The target was an acyl-CoA thioesterase from the Terrabacteria group.

Target sequence: MPSAPSSPTSVSDACDHVETLRVRYSDTDAQGIVHHSNYFRWLEESRIGWLEAIGQPYGQLTERGIYLPLTACSCTFQAPVYAGERVDVHLSLDEVTRARVDLTYEILRSEQVTATAASTHAYVDAAGRPLRLKRDDPFWLALQED

Starting minibinder sequence: SSLEGYSLSIDFDNPEKGVEIIVKRQGSIPTITIKGFDKESVDEIVKLVNEATEKAEKEFEKELQ

Backbone model:
Amino acid sequence: MPSAPSSPTSVSDACDHVETLRVRYSDTDAQGIVHHSNYFRWLEESRIGWLEAIGQPYGQLTERGIYLPLTACSCTFQAPVYAGERVDVHLSLDEVTRARVDLTYEILRSEQVTATAASTHAYVDAAGRPLRLKRDDPFWLALQED
Amino acid sequence: SSLEGYSLSIDFDNPEKGVEIIVKRQGSIPTITIKGFDKESVDEIVKLVNEATEKAEKEFEKELQ
Repeated sequence: MPSAPSSPTSVSDACDHVETLRVRYSDTDAQGIVHHSNYFRWLEESRIGWLEAIGQPYGQLTERGIYLPLTACSCTFQAPVYAGERVDVHLSLDEVTRARVDLTYEILRSEQVTATAASTHAYVDAAGRPLRLKRDDPFWLALQED
Repeated sequence: SSLEGYSLSIDFDNPEKGVEIIVKRQGSIPTITIKGFDKESVDEIVKLVNEATEKAEKEFEKELQ
């Protein structure tokens, strides 16, 4: 007897990682609304979580001489988030090359998008010089996997 | 929509810190864009964003009066 499908099939453009974060009161103003600058901290936490999830934790990348400085980012704030709430950051890979990775983000509260964001990151060595990932580098291979 | 197409932007260029922060508003929806060099830690960006948003709020207040 066939069992019913448990969930719908996701399309290939579903997000690549979800990071759930708790909003602290220290992240908010006197009215309990999250300061916009804290969203950028959430993006960073989500990138760290994403790297761990793909088996390429940032500490291991830096031990191999690979650094991922932020070169640009943006955030559009569509609705406020309050202290005590949880947010889900949906991270997706946008454009990936052997020289850089671009990421997009949706920040949800209770399944509602409250902000969208994007970031760009170059690969650099420990001296800050541009780095091109080798085609057999484990990080490059992980970036190519679905 | 013509209202969503209207924007006001305020650029906070700080070449001594190597960061450009652009605060703009399309209708009632703000966007903050940060362009910078080799920032490993977000803590400096958070500080600069706080400074830029305070300045932008003052400029937006002037535009509304």

All structures and binding outcomes described here were predicted by computation, and none was measured experimentally.

The first variant, Val42His, ranked far worse than the starting design. Val42, in the binder's helix, had rested against Phe40, Arg41 and Glu44 on a helix of the target. With histidine there, no reliable binding arrangement was found. The larger, polar ring probably fitted poorly in a space suited to a compact aliphatic group.

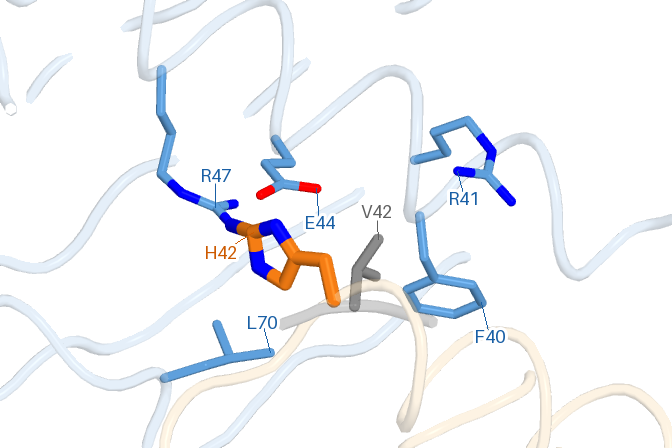
Val42His is shown with target Phe40, Arg41, Glu44, Arg47 and Leu70, with the old side chain in gray, the new one in orange and target residues in blue. Each close-up shows one of several predicted models, with close polar atoms joined by dashes; the discussion ignores those that don't recur across predictions.

Pro30Ile was predicted to be beneficial. Pro30, in the binder's third strand, had lain against target Phe77 and formed a backbone hydrogen bond with it. Isoleucine kept both interactions and also reached target His36. Its branched hydrocarbon side chain suits a strand and plausibly covered these rings more fully. Elsewhere, binder Glu40 shifted its packing from target Tyr67 to Tyr58. This variant became the current lead.

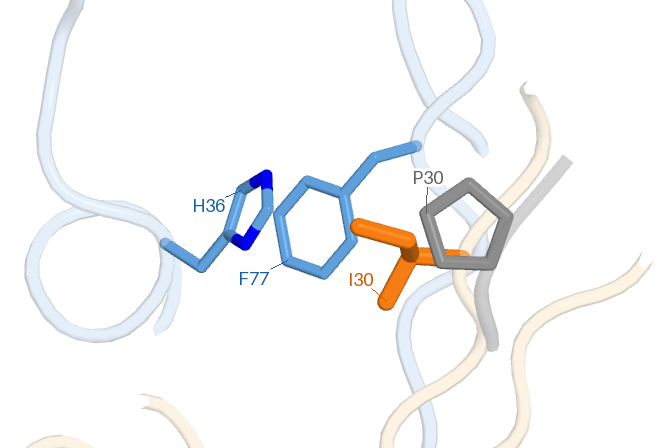
Pro30Ile is shown beside target His36 and Phe77.

Combining Val42Arg with Asn50His had a strongly negative predicted effect. In the current lead, Val42 met target Phe40, Arg41 and Glu44, while Asn50, further along the helix, hydrogen-bonded to target Ser37. The variant could not be placed on the target with confidence. Arginine, like histidine before it, may have been too large and polar for position 42, but the two mutations' effects could not be separated.

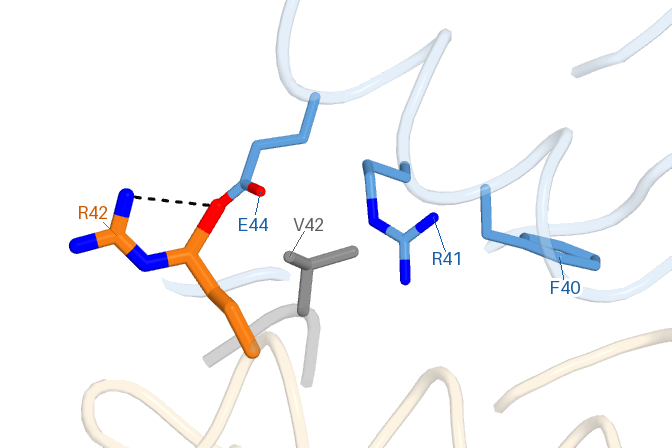
Val42Arg is shown with target Phe40, Arg41 and Glu44.

With Ile30Thr and Val49Glu together, the modelled interface deteriorated sharply. Binder Ile30 had covered target His36 and Phe77, and binder Val49 had contacted target Ser37 and Phe40. No dependable complex emerged once they were replaced. Both mutations brought polar groups to an aromatic surface, where shedding water would be costly, so either or both could have been responsible.

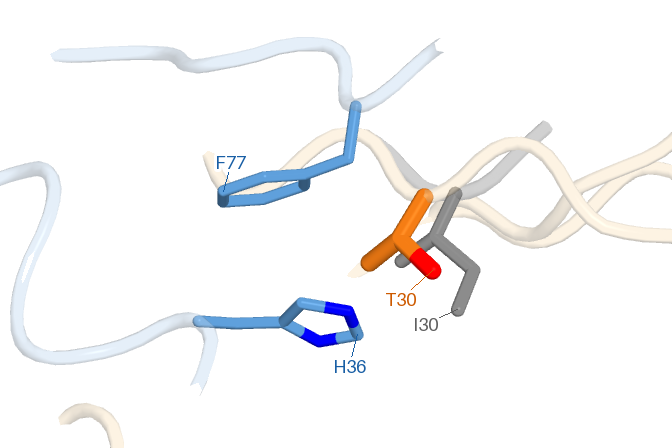
Ile30Thr is shown next to target His36 and Phe77.

The variant carrying Thr31Val and Phe37Leu was far inferior by the score. Binder Thr31 had hydrogen-bonded to Thr76 on the neighboring target strand, whereas Phe37, in a binder loop, had only grazed target Leu70 and Thr71. The variant's binding position was left uncertain. Valine resembles threonine in shape but lacks its hydroxyl, so a lost hydrogen bond was one possible cause, although neither mutation was tested alone.

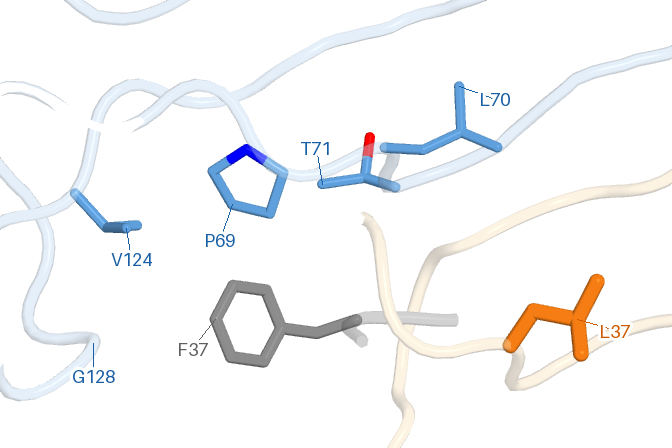
Phe37Leu is shown with target Pro69, Leu70, Thr71, Val124 and Gly128, with the variant superimposed on the earlier design's pose.

Leu64Asp was predicted to be neutral. At the end of the binder's helix, neither leucine nor aspartate made a lasting contact with the target, which probably explained why the new charge was tolerated. Binder Glu40 stopped packing against target Tyr58, with no evident penalty. The current lead was retained.

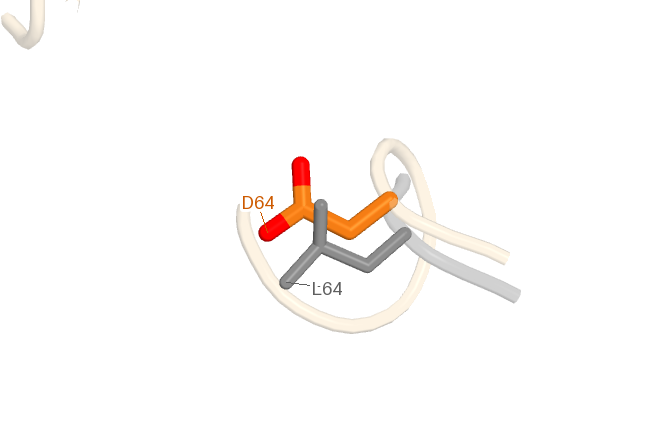
Leu64Asp is shown, with no target residue near enough to be drawn.

Ile34Trp ranked far below the current lead. Ile34, in the binder's third strand, had nestled against target Phe40 and Cys73 and shared a backbone hydrogen bond with Cys73. The tryptophan variant yielded no trustworthy model of the complex. Because tryptophan is also hydrophobic, size was the likelier problem: its double ring may have kept the binder and target strands from pairing.

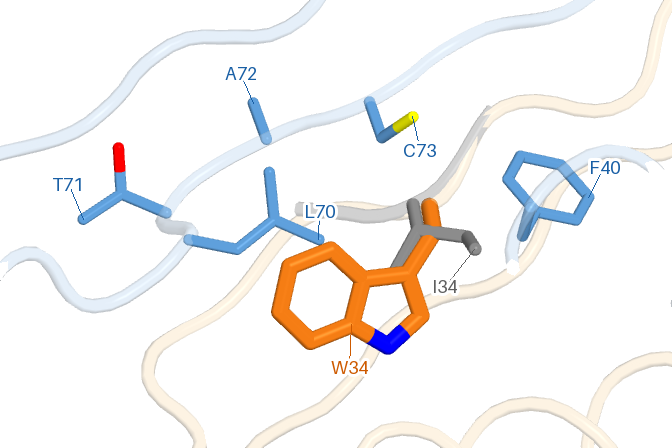
Ile34Trp is shown among target Phe40, Leu70, Thr71, Ala72 and Cys73.

Asp38Arg left the ranking essentially unchanged. Asp38, in a binder loop, had made only glancing contact with target Pro69 and Leu70, and arginine extended this light contact to Thr71. Neither side chain had a salt-bridge partner on the target, which was consistent with the indifference to charge reversal. The mutation was not carried forward.

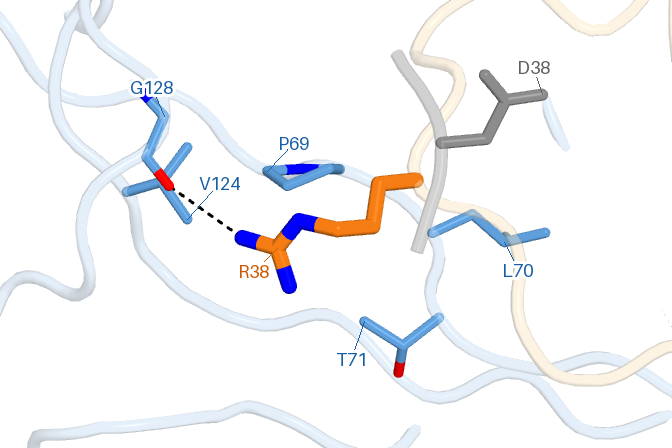
Asp38Arg is shown near target Pro69, Leu70, Thr71, Val124 and Gly128.

For Ile32Leu, the predicted effect was negative. Ile32, in the middle of the binder's pairing strand, had contacted target His36, Phe40 and Phe77 and formed a backbone hydrogen bond with Cys75. Leucine preserved all of this except the contact with His36. New packing of binder Val49 on target His36, and of binder Glu40 on target Tyr67, did not compensate. As the two residues are isomers, the result suggested that shape mattered here, perhaps along with isoleucine's greater preference for strands.

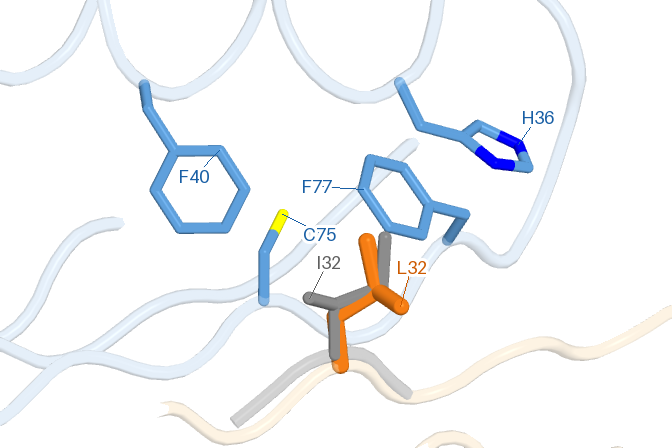
Ile32Leu is shown with target His36, Phe40, Cys75 and Phe77.

Ile34Arg together with Asp43Phe was predicted to be strongly deleterious. Binder Ile34 had engaged target Phe40 and Cys73, and Asp43, in the binder's helix, had formed a salt bridge with target Arg41. The binder adopted a different pose, in which neither new residue kept a steady hold on the target. Placing a long, charged side chain at a hydrophobic site and removing an ion pair were both plausible causes, and their shares remained unknown.

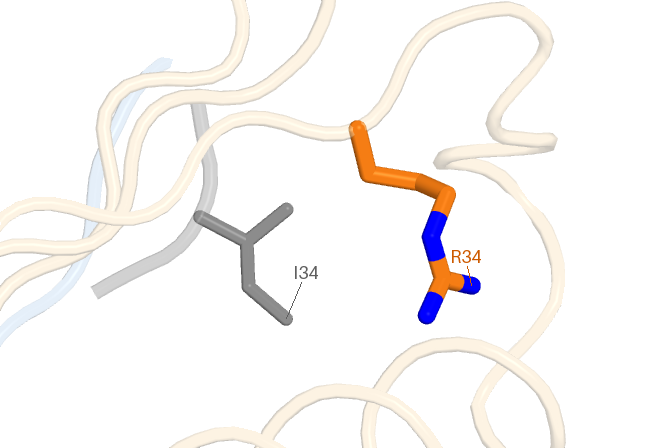
Ile34Arg is shown with the old binder superimposed on the new pose, and no target residue is close enough to appear.

The modelled interface deteriorated severely with Ile32Gly. Binder Ile32 had filled the space beside target His36, Phe40 and Phe77, and without its side chain no credible bound pose was obtained. Glycine could in principle still hydrogen-bond to target Cys75, but it would leave a cavity and make the strand more flexible. Together with the milder loss for leucine, this suggested that the position needed hydrophobic bulk of a particular shape.

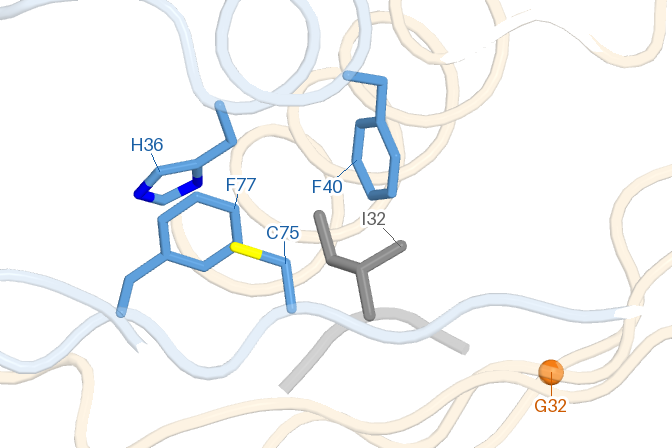
Ile32Gly is shown with target His36, Phe40, Cys75 and Phe77, with the variant overlaid on the earlier design's pose.

Thr33Ser ranked about level with the current lead. Binder Thr33 had leaned on Ser74 of the adjacent target strand, whereas the smaller serine only brushed target Cys73 and Ser74. Packing between binder Glu40 and target Tyr58 also disappeared. The threonine methyl group apparently contributed little, in contrast to the side chain of its neighbor Ile32. The mutation was not kept.

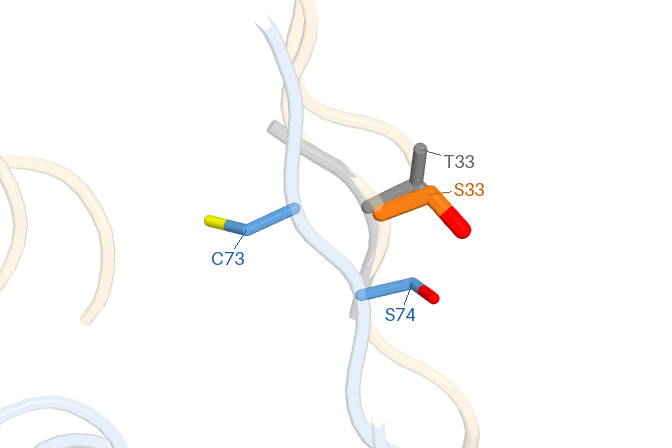
Thr33Ser is shown beside target Cys73 and Ser74.

Glu40Ile was superior by the score. Glu40, in the loop before the binder's helix, had hydrogen-bonded to target Tyr58 and packed against it. Isoleucine had no persistent target contact, although binder Ile29 now rested on target Gln78. The contacts did not readily explain the gain, but they suggested that the interaction with Tyr58 was dispensable. This variant, which also carried Pro30Ile, became the current lead.

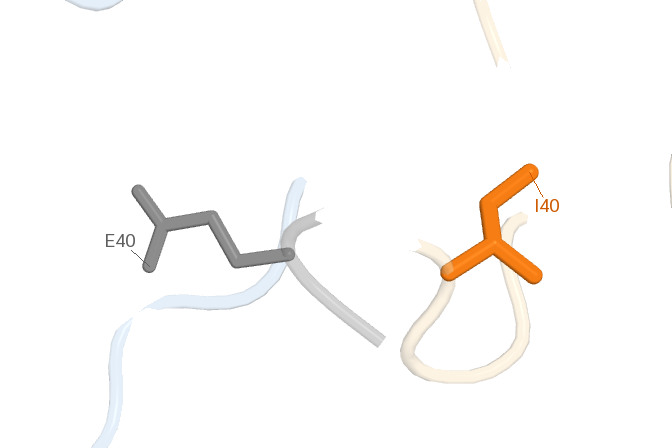
Glu40Ile is shown with the old binder overlaid on the new pose, and no target residue lies within drawing range.

With Ile10Phe and Phe37Lys, the modelled interface improved. Position 10, in the binder's first strand, had no stable target contact before or after. Binder Phe37 had by now come to rest on target Leu70, and lysine gave up that contact. Instead, binder Ile40 formed a backbone hydrogen bond with Leu70 and binder Ile45 packed against it, while binder Ile29 lost its contact with target Gln78. The loop may have settled more favorably around Leu70, but neither mutation could be credited individually. Both were carried into the current lead.

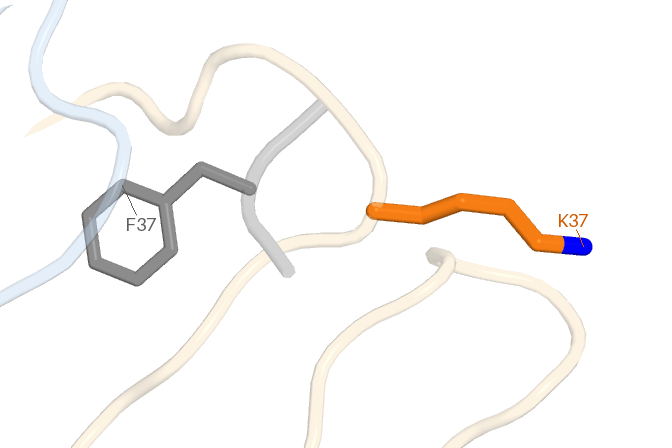
Phe37Lys is shown with the old binder superimposed on the new pose, without any target residue close enough to draw.

The pair Ile34Leu and Lys35Ile ranked worse than the current lead. In the binder's third strand, leucine reproduced the packing of Ile34 on target Phe40 and Cys73, as well as the backbone hydrogen bond to Cys73. At position 35, lysine and isoleucine alike only skimmed target Thr71 and Ala72. These unchanged contacts offered no explanation for the decline.

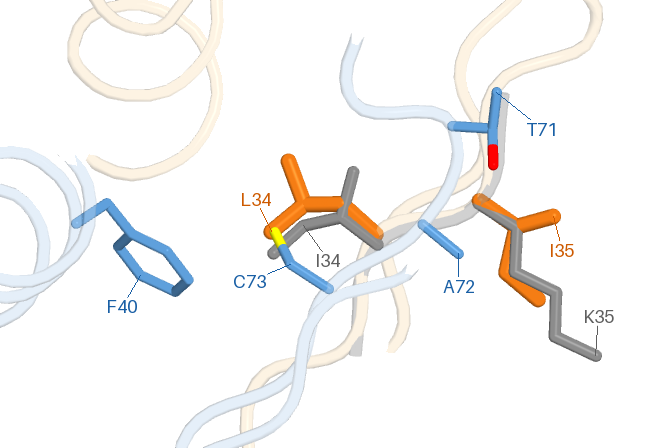
Ile34Leu and Lys35Ile are shown with target Phe40, Thr71, Ala72 and Cys73.

Lys35Ile alone was predicted to be deleterious. Its marginal contact with target Thr71 and Ala72 resembled that of lysine, but binder Ile40 lost its backbone hydrogen bond to target Leu70, and binder Ile45 no longer packed on that residue. Those losses had not appeared in the preceding variant, so they were at most a partial explanation. Lys35Ile could thus have accounted for the earlier decline, leaving the effect of Ile34Leu unresolved. The current lead was retained.

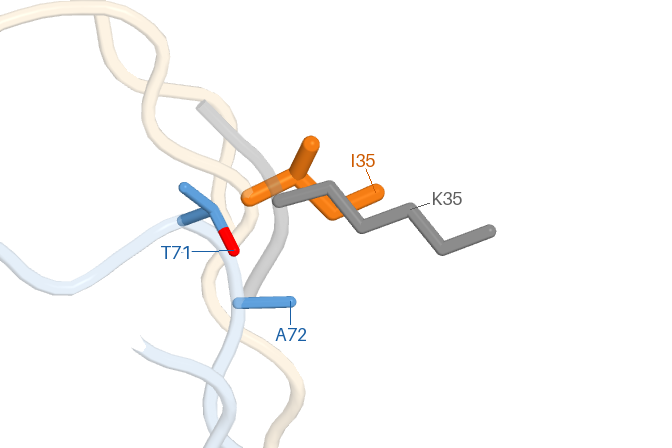
Lys35Ile is shown next to target Thr71 and Ala72.

The best design overall carried Ile10Phe, Pro30Ile, Phe37Lys and Glu40Ile. It ranked far better than the starting design, and its interface was predicted with confidence.

Final sequence: SSLEGYSLSFDFDNPEKGVEIIVKRQGSIITITIKGKDKISVDEIVKLVNEATEKAEKEFEKELQ

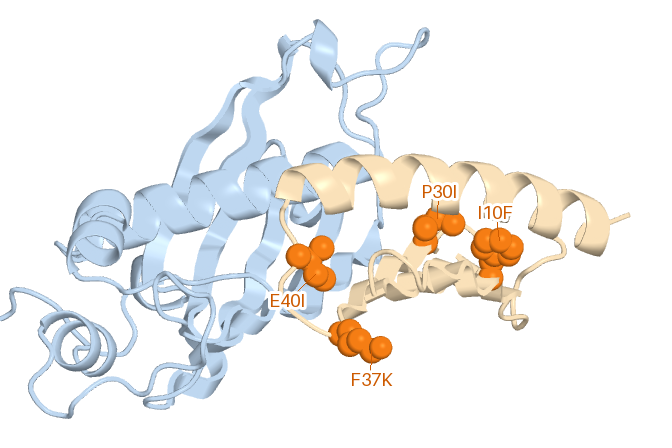
The whole final complex is shown with the target in pale blue, the binder in pale orange and side chains that differ from the start as orange spheres.

Taken together, the predictions favored a binder that paired a strand with the target's strand and laid a helix against the target's helix. Backbone hydrogen bonds joined binder residues 30, 32, 34 and 36 to target Phe77, Cys75, Cys73 and Thr71, respectively. Isoleucines at binder positions 30, 32 and 34 covered the patch formed by target His36, Phe40, Cys73 and Phe77. Isoleucine was preferred to proline at 30 and to leucine or glycine at 32, while tryptophan was strongly disfavored at 34. Between these positions, binder Thr31 hydrogen-bonded to target Thr76, and position 33 accepted threonine or serine.

On the binder's helix, the favored design presented compact hydrophobic residues, Val42, Ile45, Val46 and Val49, to target Ser37, Phe40, Arg41, Glu44 and Leu70. Binder Asp43 paired with target Arg41 and binder Asn50 with target Ser37, although these polar contacts were never tested in isolation. In the binder's loop, Lys39 lay against target Pro69 and the backbone of Ile40 bonded to target Leu70, while positions 38 and 64 tolerated changes in charge. The predictions argued against histidine at 42 and isoleucine at 35 and, less directly, against polar or charged side chains at 30, 34, 42 and 49.